# A minibinder against nucleoside 2-deoxyribosyltransferase

Target, nucleoside 2-deoxyribosyltransferase from Pseudomonadota: MTAATLAASLGAAPAPALAHGAQGPSNVVSPQPLPIDDSRPRVFLGGSIDMGGAPDWQAAMTAALADMDVVILNPRRPDWNPNWRPEADEPEFRRQVEWELAALESADVIVMYFAPGTQSPISLLEMGLHARGGKLIVLAPEGFWRKGNVDITAQAYGVKQVQSLPELTAAVRDALSDAASKGRFAR

Starting binder, 67 residues: QKDPFDDLSDEEIKEFADMFPNADQFLAYIKILKEKGEGPNLKFALKAYRKFYDPNATDEEVEAYLQ

Computed backbone of the complex, before any changes:
């Protein structure tokens, strides 16, 4: 039993987030609980997950942020069971969807990479839900199934678009640095 | 076609490699892939690292950097 656990059992005093001094980011992978006491900037790694044989871009972005003091919210769940039905009464599917909705709401930066050769219909839904919030950074290169819809929607709502993976990394790192300097008052 | 990574062009590999600010972040990616047990992704990442960061390294030498 840790000291934080003991403190929680003794009263109303909040347990401090002592692990924040750890080097590099905190990697929160669905369905791990979202940290409620962590004041660091949060980034959600949305966009394509089923990329065929293409590289795991969420792992790549996680690594590209490895020197930053941030919280990474990663929906790419490694223990996904393909037998889970994509239906509202399927408990683990519902748990994943609810996790994603909460993570998107809590994020300071939302990254959407729409990989070539993918469709990513749920990421398109999520982009629409969050297009007005000023938090999206979107890459939809040639070969993405609905690039035109992404481009037009992003232009209409002032969503930041980039044109390459290196630009995506740079934009995400810049946005997280800005969030660290501005948004430390409330979570 | 069973290994989709064999079809990537040098330009596609370079764009992916350039996603990382420096070699340390690329090595962190390789470490993540090792921890996940990702055979084809790991093999591809080692190839890309050798091509763009250390052309004289073997895959074993790159993996040793992760100690």
């Amino acid at each position: 039993m840790t000291a934080a656990t003991l403190a929680a059992s003794l009263g109303a005093a909040p347990a401090p987030a002592l692990a924040h001094g750890a080097q590099g980011p905190s990697n929160v992978v669905s369905p791990q609980p979202l940290p409620i006491d962590d004041s660091r900037p949060r980034v959600f790694l949305g966009g394509s997950i089923d990329m065929g044989g293409a590289p795991d871009w969420q792992a790549a972005m996680t690594a590209a942020l490895a020197d930053m003091d941030v919280v990474i919210l990663n929906p790419r769940r490694p223990d996904w069971n393909p037998n889970w039905r994509p239906e509202a009464d399927e408990p683990e599917f519902r748990r994943q969807v609810e996790w994603e909705l909460a993570a998107l709401e809590s994020a300071d930066v939302i990254v959407m990479y729409f990989a070539p050769g993918t469709q990513s219909p749920i990421s398109l839904l999520e982009m629409g839900l969050h297009a007005r919030g000023g938090k999206l950074i979107v890459l939809a290169p040639e070969g993405f199934w609905r690039k035109g819809n992404v481009d037009i929607t992003a232009q209409a709502y002032g969503v930041k678009q980039v044109q390459s993976l290196p630009e995506l990394t740079a934009a995400v790192r810049d946005a997280l640095s800005d969030a660290a300097s501005k948004g430390r008052f409330a979570r | 076609q069973k290994d989709p990574f064999d079809d990537l062009s040098d330009e596609e590999i370079k764009e992916f490699a350039d996603m990382f600010p420096n070699a340390d972040q690329f090595l962190a990616y390789i470490k993540i892939l090792k921890e996940k047990g990702e055979g084809p992704n790991l093999k591809f990442a080692l190839k890309a690292y050798r091509k763009f960061y250390d052309p004289n390294a073997t895959d074993e030498e790159v993996e040793a950097y992760l100690q």

The site centres on an alanine-rich target helix, W57 to A64, flanked by the loop G52 to D56 and another helix bearing L165, P166, T169 and R173. The binder covers the central helix with F16, M19, F20, Y29 and I32, while its N-terminal loop lies against the target loop. All structures and outcomes here are computed, with changes in binding reflecting a model's assessment of each predicted interface rather than a measurement.

Each candidate is made from the incumbent, the best design so far. Mutations are always in the binder, and target residues are marked as such.

## The target loop and the binder's periphery

Candidate 1 carries F5K and K36Q, and the modelled interface deteriorates. F5 lies against target G53, A54 and P55; lysine keeps the proline contact and hydrogen-bonds to the glycine backbone. Q36 replaces a salt bridge to target D56 with a hydrogen bond. The binder shifts, and E15 and N41 lose their hydrogen bonds to the target backbone. Losing either the ring or the charge pair could be responsible.

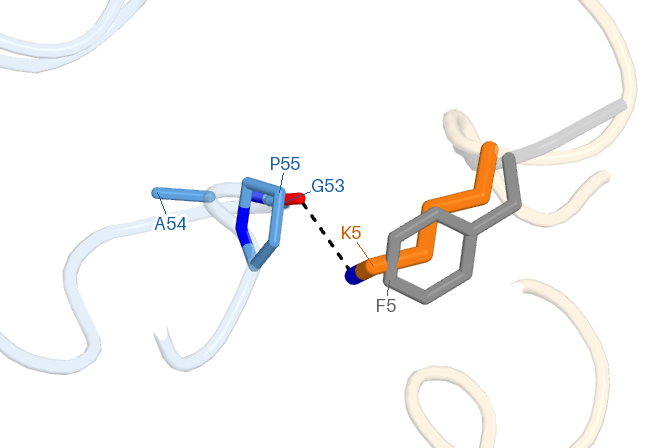
F5K near target G53, A54 and P55, with the old binder laid onto the new pose (old side chain gray, new one orange, target residues blue). These views use one predicted model apiece and draw its polar contacts as dashes; some don't hold up in repeat predictions, and the text doesn't count them.

With K14E and E63I, candidate 2 improves the modelled interface. Neither position, in helix 1 and helix 4 respectively, has a lasting contact with the target before or after, so the contacts do not explain the gain. Both mutations are carried forward.

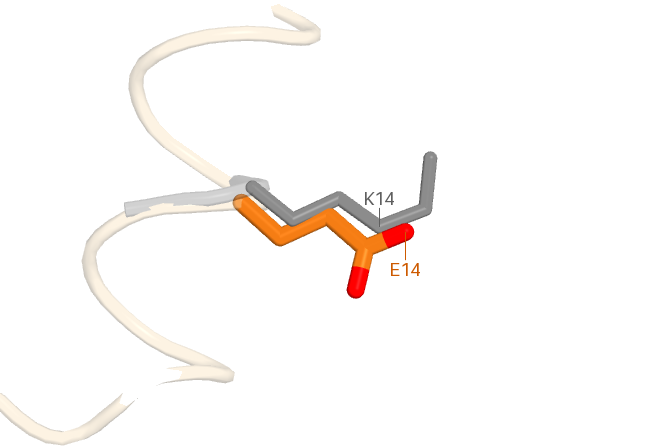
K14E, with no target residue near enough to draw.

Candidate 3 pairs P4Y with N41S, and the modelled interface deteriorates sharply. In the incumbent, P4 grazes target G52 and G53, while N41, also in a loop, rests on target P55 and D56 and hydrogen-bonds to the latter's backbone. The variant cannot be placed reliably, so crowding by tyrosine and insufficient reach from serine are only possibilities.

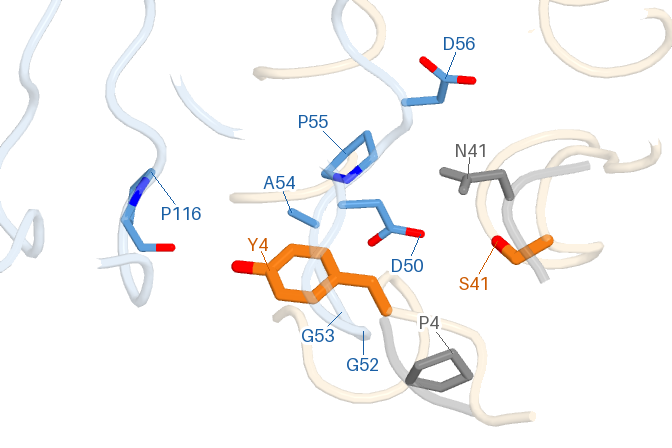
P4Y and N41S laid onto the earlier pose, near target G52, G53, P55 and D56.

F16V and Y29W, in candidate 4, bring a large deterioration of the modelled interface. The original rings converge on target A60 from helices 1 and 2, with F16 also meeting target P55 and Y29 target A59. No dependable pose emerges. Valine may leave a gap, or tryptophan may be too broad for this fit.

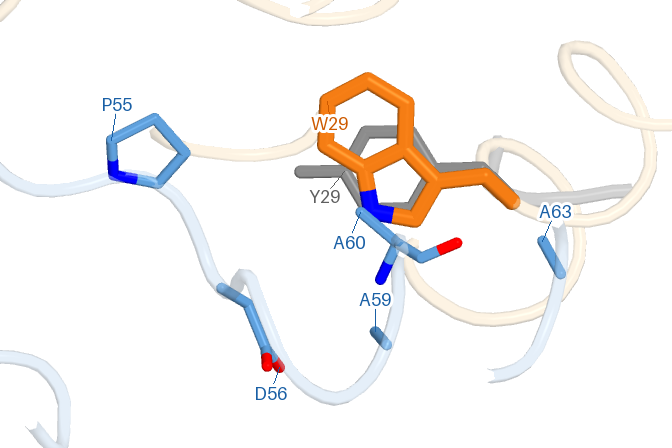
Y29W laid onto the earlier pose, near target P55, D56, A59, A60 and A63.

Candidate 5 introduces N41F and K47Y, and the modelled interface improves. F41 gives up the asparagine's contacts with the target loop, and position 47 in helix 3 holds no target contact either way. The pose shifts, bringing P4 and L8 onto target P55 and E15 against target L165, and separating E38 from the like charge of target D56. The gain may come from this reseating. Both mutations join the incumbent.

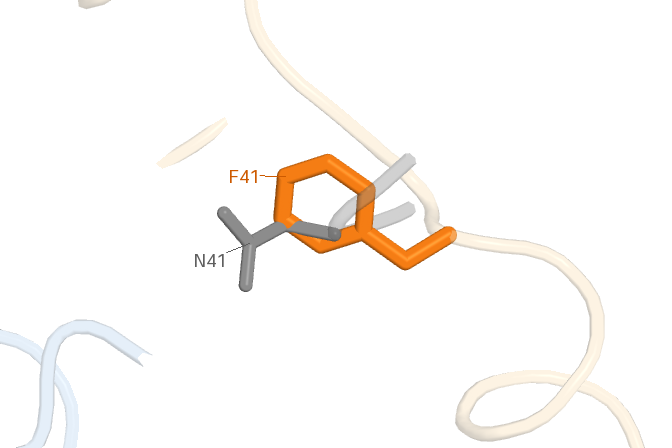
N41F with the old binder laid onto the new pose, and no target residue within drawing range.

## Around the rim of the central helix

For candidate 6, D7N and Y53M, the modelled interface deteriorates greatly. Loop position 7 makes no regular target contact in either form. Y53 in helix 3 touches target L10, a contact methionine does not keep, and the shifted pose takes P4 off target P55. The lost packing may matter, but so may the charge removed at position 7.

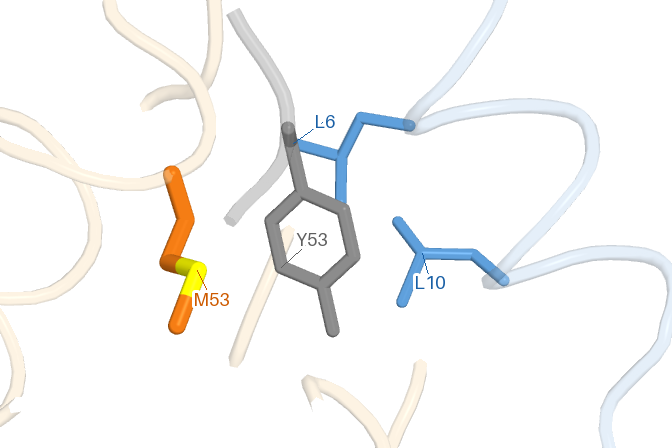
Y53M with target L6 and L10.

Candidate 7 combines D7N with K36Q, and the modelled interface deteriorates steeply. The salt bridge from helix 2 to target D56 again becomes a neutral side chain's hydrogen bond, and P21 loses touch with target T169. The charge pair may be useful in this setting, although its effect cannot be separated from that of D7N.

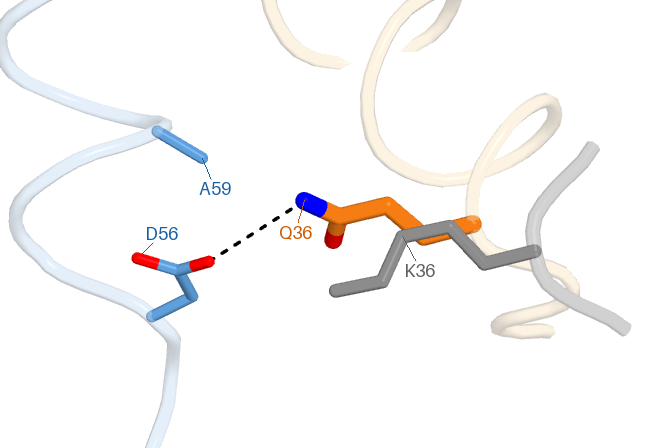
K36Q with target D56 and A59.

E12D, D18E, A23T and Y29L make up candidate 8, whose modelled interface deteriorates severely. Beforehand, E12 has no stable partner, D18 lies on target P166, A23 brushes target L10, and Y29 covers target A59 and A60. The variant has no trustworthy placement. Removing a flat ring from the alanines is one plausible cause among four changes.

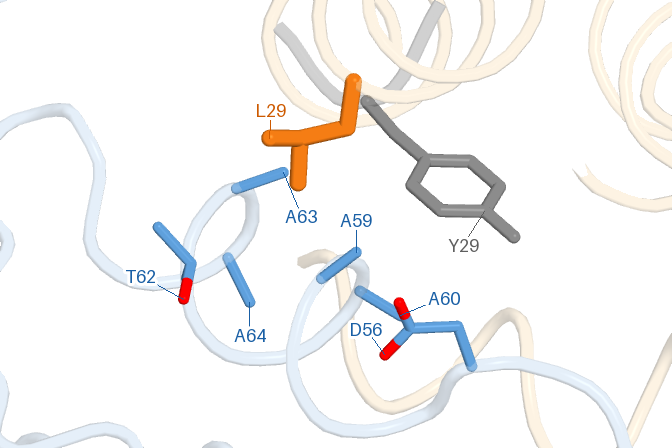
Y29L laid onto the earlier pose, near target D56, A59, A60 and A63.

Candidate 9 carries D7N, P21E, K36Q and Y65F, and the modelled interface improves. P21, in the loop after helix 1, sits against target A64, T169 and R173; glutamate trades this packing for a salt bridge to the arginine. Q36 only skims target D56 and P78, and F65 in helix 4 drops the tyrosine's contact with target L6. As the binder moves, Q25 gains a hydrogen bond to the backbone of target A64, M19 loses its backbone hydrogen bond to target T169, and E38 returns near target D56.

Since D7N and K36Q alone fare poorly on the same incumbent, the recovery belongs to P21E, Y65F or both, with the new salt bridge the more obvious explanation. All four mutations are carried forward.

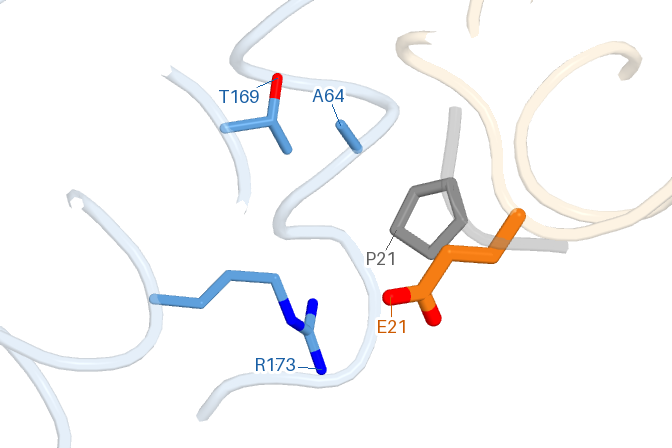
P21E with target A64, T169 and R173.

Under F52H and A64E, candidate 10, the modelled interface deteriorates by a wide margin. These positions in helices 3 and 4 have no persistent target contact before or after. Yet the pose changes: F41 arrives on target A54 and P55 as P4 and F5 lose their hold there. An indirect effect through the binder's own fold is possible.

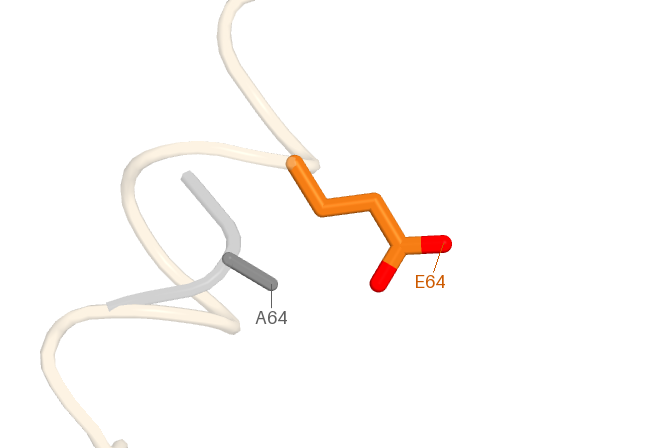
Binder mutation A64E, with the old binder laid onto the new pose and no target residue close enough to show.

## The hydrophobic centre

Candidate 11 brings F5N, F16R, A28V and Q36E, and the modelled interface deteriorates heavily. In the incumbent, F16 nestles among target P55, W57, A60 and L165, F5 also touches that proline, and A28 meets target A63. The new pose is too uncertain to read. Arginine would put a charge in a nonpolar hollow, and E36 could repel target D56, which Q36 lightly touches.

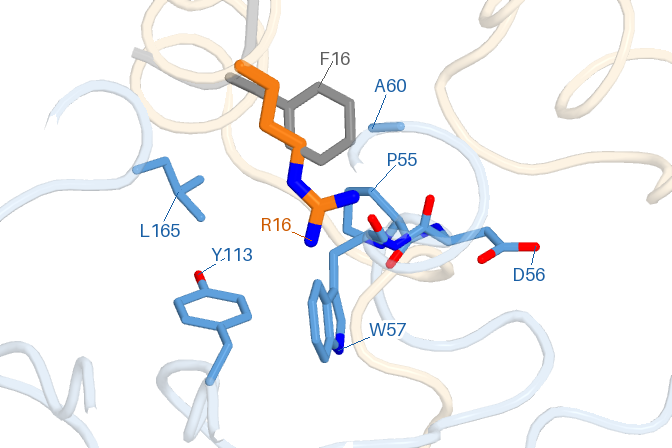
F16R laid onto the earlier pose, near target P55, W57, A60 and L165.

Y29M and I32Y, both in helix 2, give candidate 12 a strongly deteriorated modelled interface. M29 still reaches target A59 and A60, while Y32 keeps target A59 but loses target T62. So modest a change in contacts hardly explains the size of the drop. Flexible methionine may cover the alanines less well than a ring, or tyrosine may fit poorly in isoleucine's place.

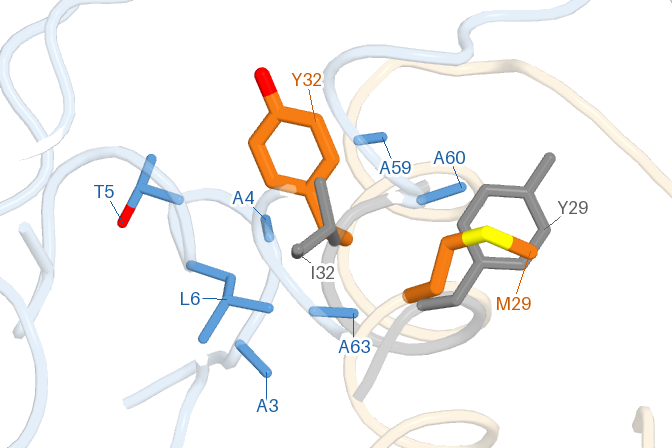
Y29M and I32Y with target A3 to L6, A59, A60 and A63.

In candidate 13, F20V and Y29I, the modelled interface deteriorates drastically. F20, just past helix 1, covers target A60 and A64, next to Y29 on target A59 and A60. The variant finds no reliable pose. Alanines project very little, so the binder probably has to supply the bulk here, which shorter, branched side chains may fail to do.

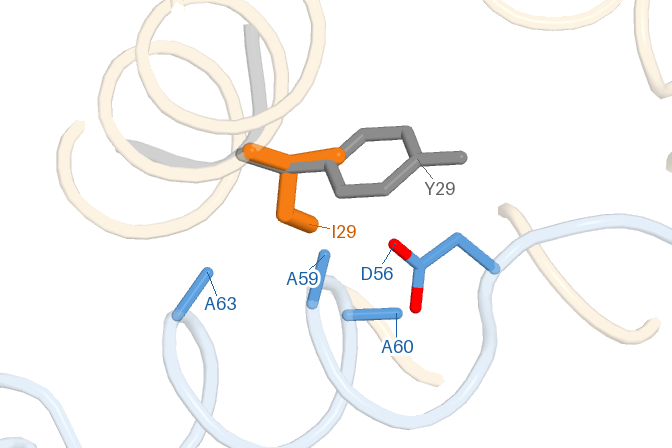
Y29I laid onto the earlier pose, near target D56, A59, A60 and A63.

## Helix 1 and the surface around target L165

Candidate 14 alters helix 1 with E15G, F16D, D18F and M19W, and the modelled interface deteriorates sharply. Glycine loses E15's contacts with target S164, L165 and P166, including a hydrogen bond to the leucine's backbone. D16 merely brushes target L165, and F18 scarcely reaches target P166. W19 hydrogen-bonds to the backbone of target A60 but leaves target M61. The binder shifts and the E21 salt bridge breaks, leaving too many losses to blame any one.

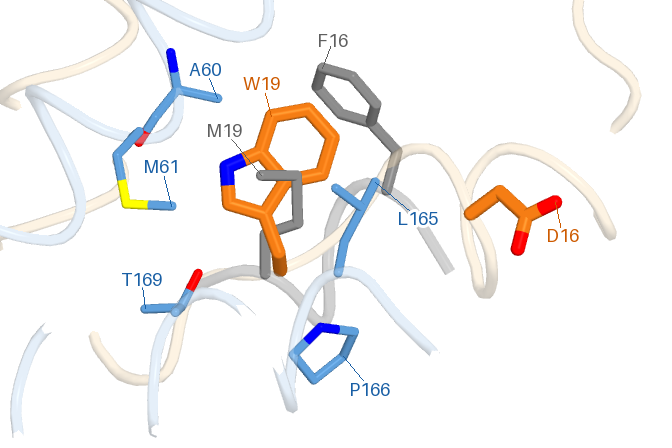
M19W and F16D near target A60, M61, L165 and P166, with the old binder laid onto the new pose.

With M19F and I32M in candidate 15, the modelled interface deteriorates. F19 retains methionine's contacts with target A60, M61 and L165 and adds target W57 and Y113, while M32 keeps isoleucine's partners. However, E15 loses its hydrogen bond and its packing against target S164 and P166. The rigid ring may gain its contacts at the expense of the neighbouring helical turn.

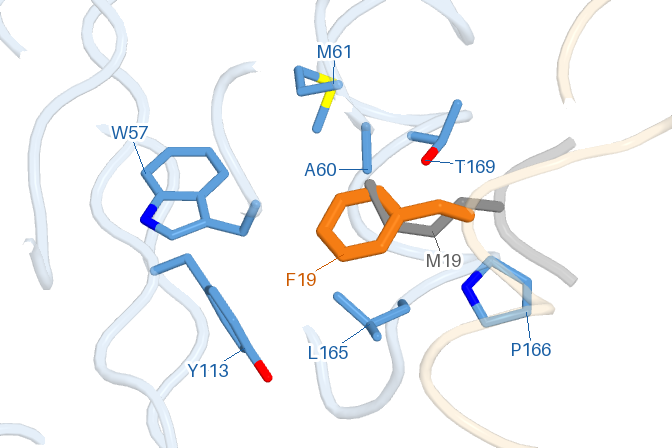
M19F with target W57, A60, M61, Y113 and L165.

Candidate 16 combines E15D, F16W, A28L and Y29R, and the result is a deterioration of the modelled interface. W16 extends to target D56 and Y113, and L28 stays on target A63. R29 keeps tyrosine's alanine contacts and adds a hydrogen bond to the backbone of target D56. The shorter D15 retains only target P166, and losing its hydrogen bond may outweigh these additions, though no mutation is isolated.

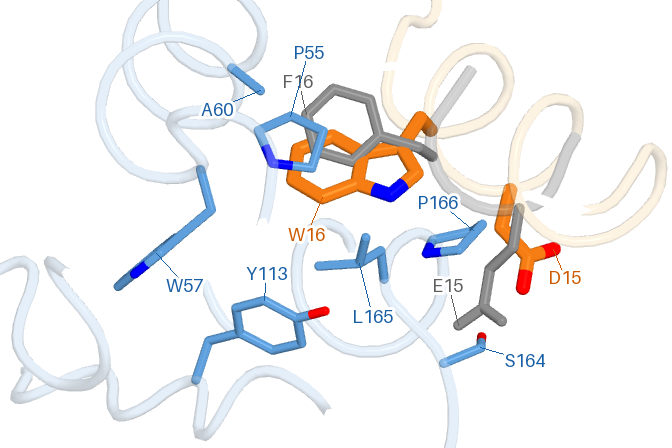
F16W and E15D with target P55, W57, Y113, S164, L165 and P166.

M19Y and A28L form candidate 17, and the modelled interface deteriorates greatly. Y19 adds target W57 to methionine's partners, and L28 touches target A63 as alanine does. E15 suffers the same losses as in candidate 15, again suggesting that a ring at position 19 unseats it, although the bulkier L28 may contribute.

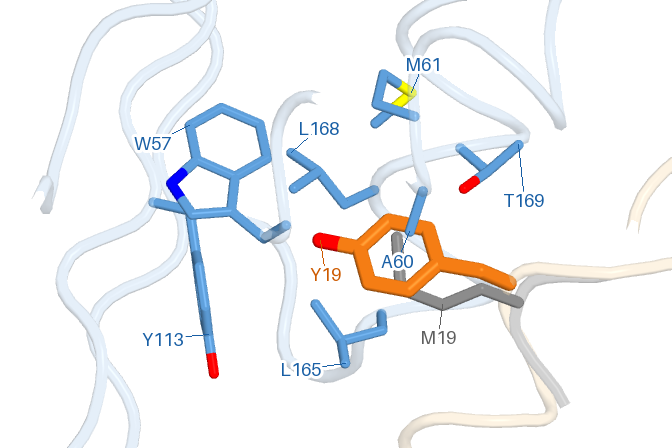
M19Y near target W57, A60, M61 and L165, with the old binder laid onto the new pose.

## The whole interface

The best design is candidate 9, which differs from the start by D7N, K14E, P21E, K36Q, N41F, K47Y, E63I and Y65F. Its modelled interface is greatly improved over the starting one and is predicted with confidence.

Final binder: QKDPFDNLSDEEIEEFADMFENADQFLAYIKILKEQGEGPFLKFALYAYRKFYDPNATDEEVIAFLQ

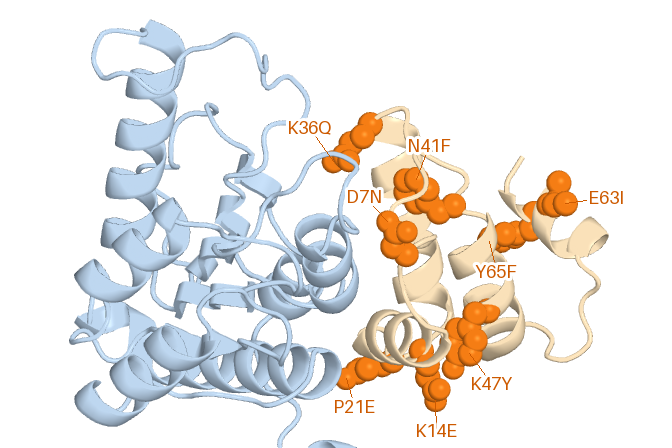
The final complex, with the target pale blue, the binder pale orange and side chains that differ from the start as orange spheres.

The predictions favor a broad nonpolar cover for the target's alanine-rich helix: aromatic rings at binder positions 16, 20 and 29, flexible methionine at 19, small alanine at 28 and isoleucine at 32. Beside it, P4, F5 and L8 gather on target P55. Polar side chains suit the edges, where E15 reaches the backbone of target L165, Q25 reaches that of target A64, and E21 pairs with target R173. The salt bridge to target D56 appears dispensable when other changes compensate.

The predictions disfavor designs that shrink or charge the central aromatics, put a ring at position 19, or shorten E15. Every tested replacement of Y29 also comes with a poorer modelled interface. Because the mutations always arrive in groups, these preferences remain inferences. Extra contacts from a larger side chain do not ensure better predicted binding, and mutations away from the target can move it in either direction.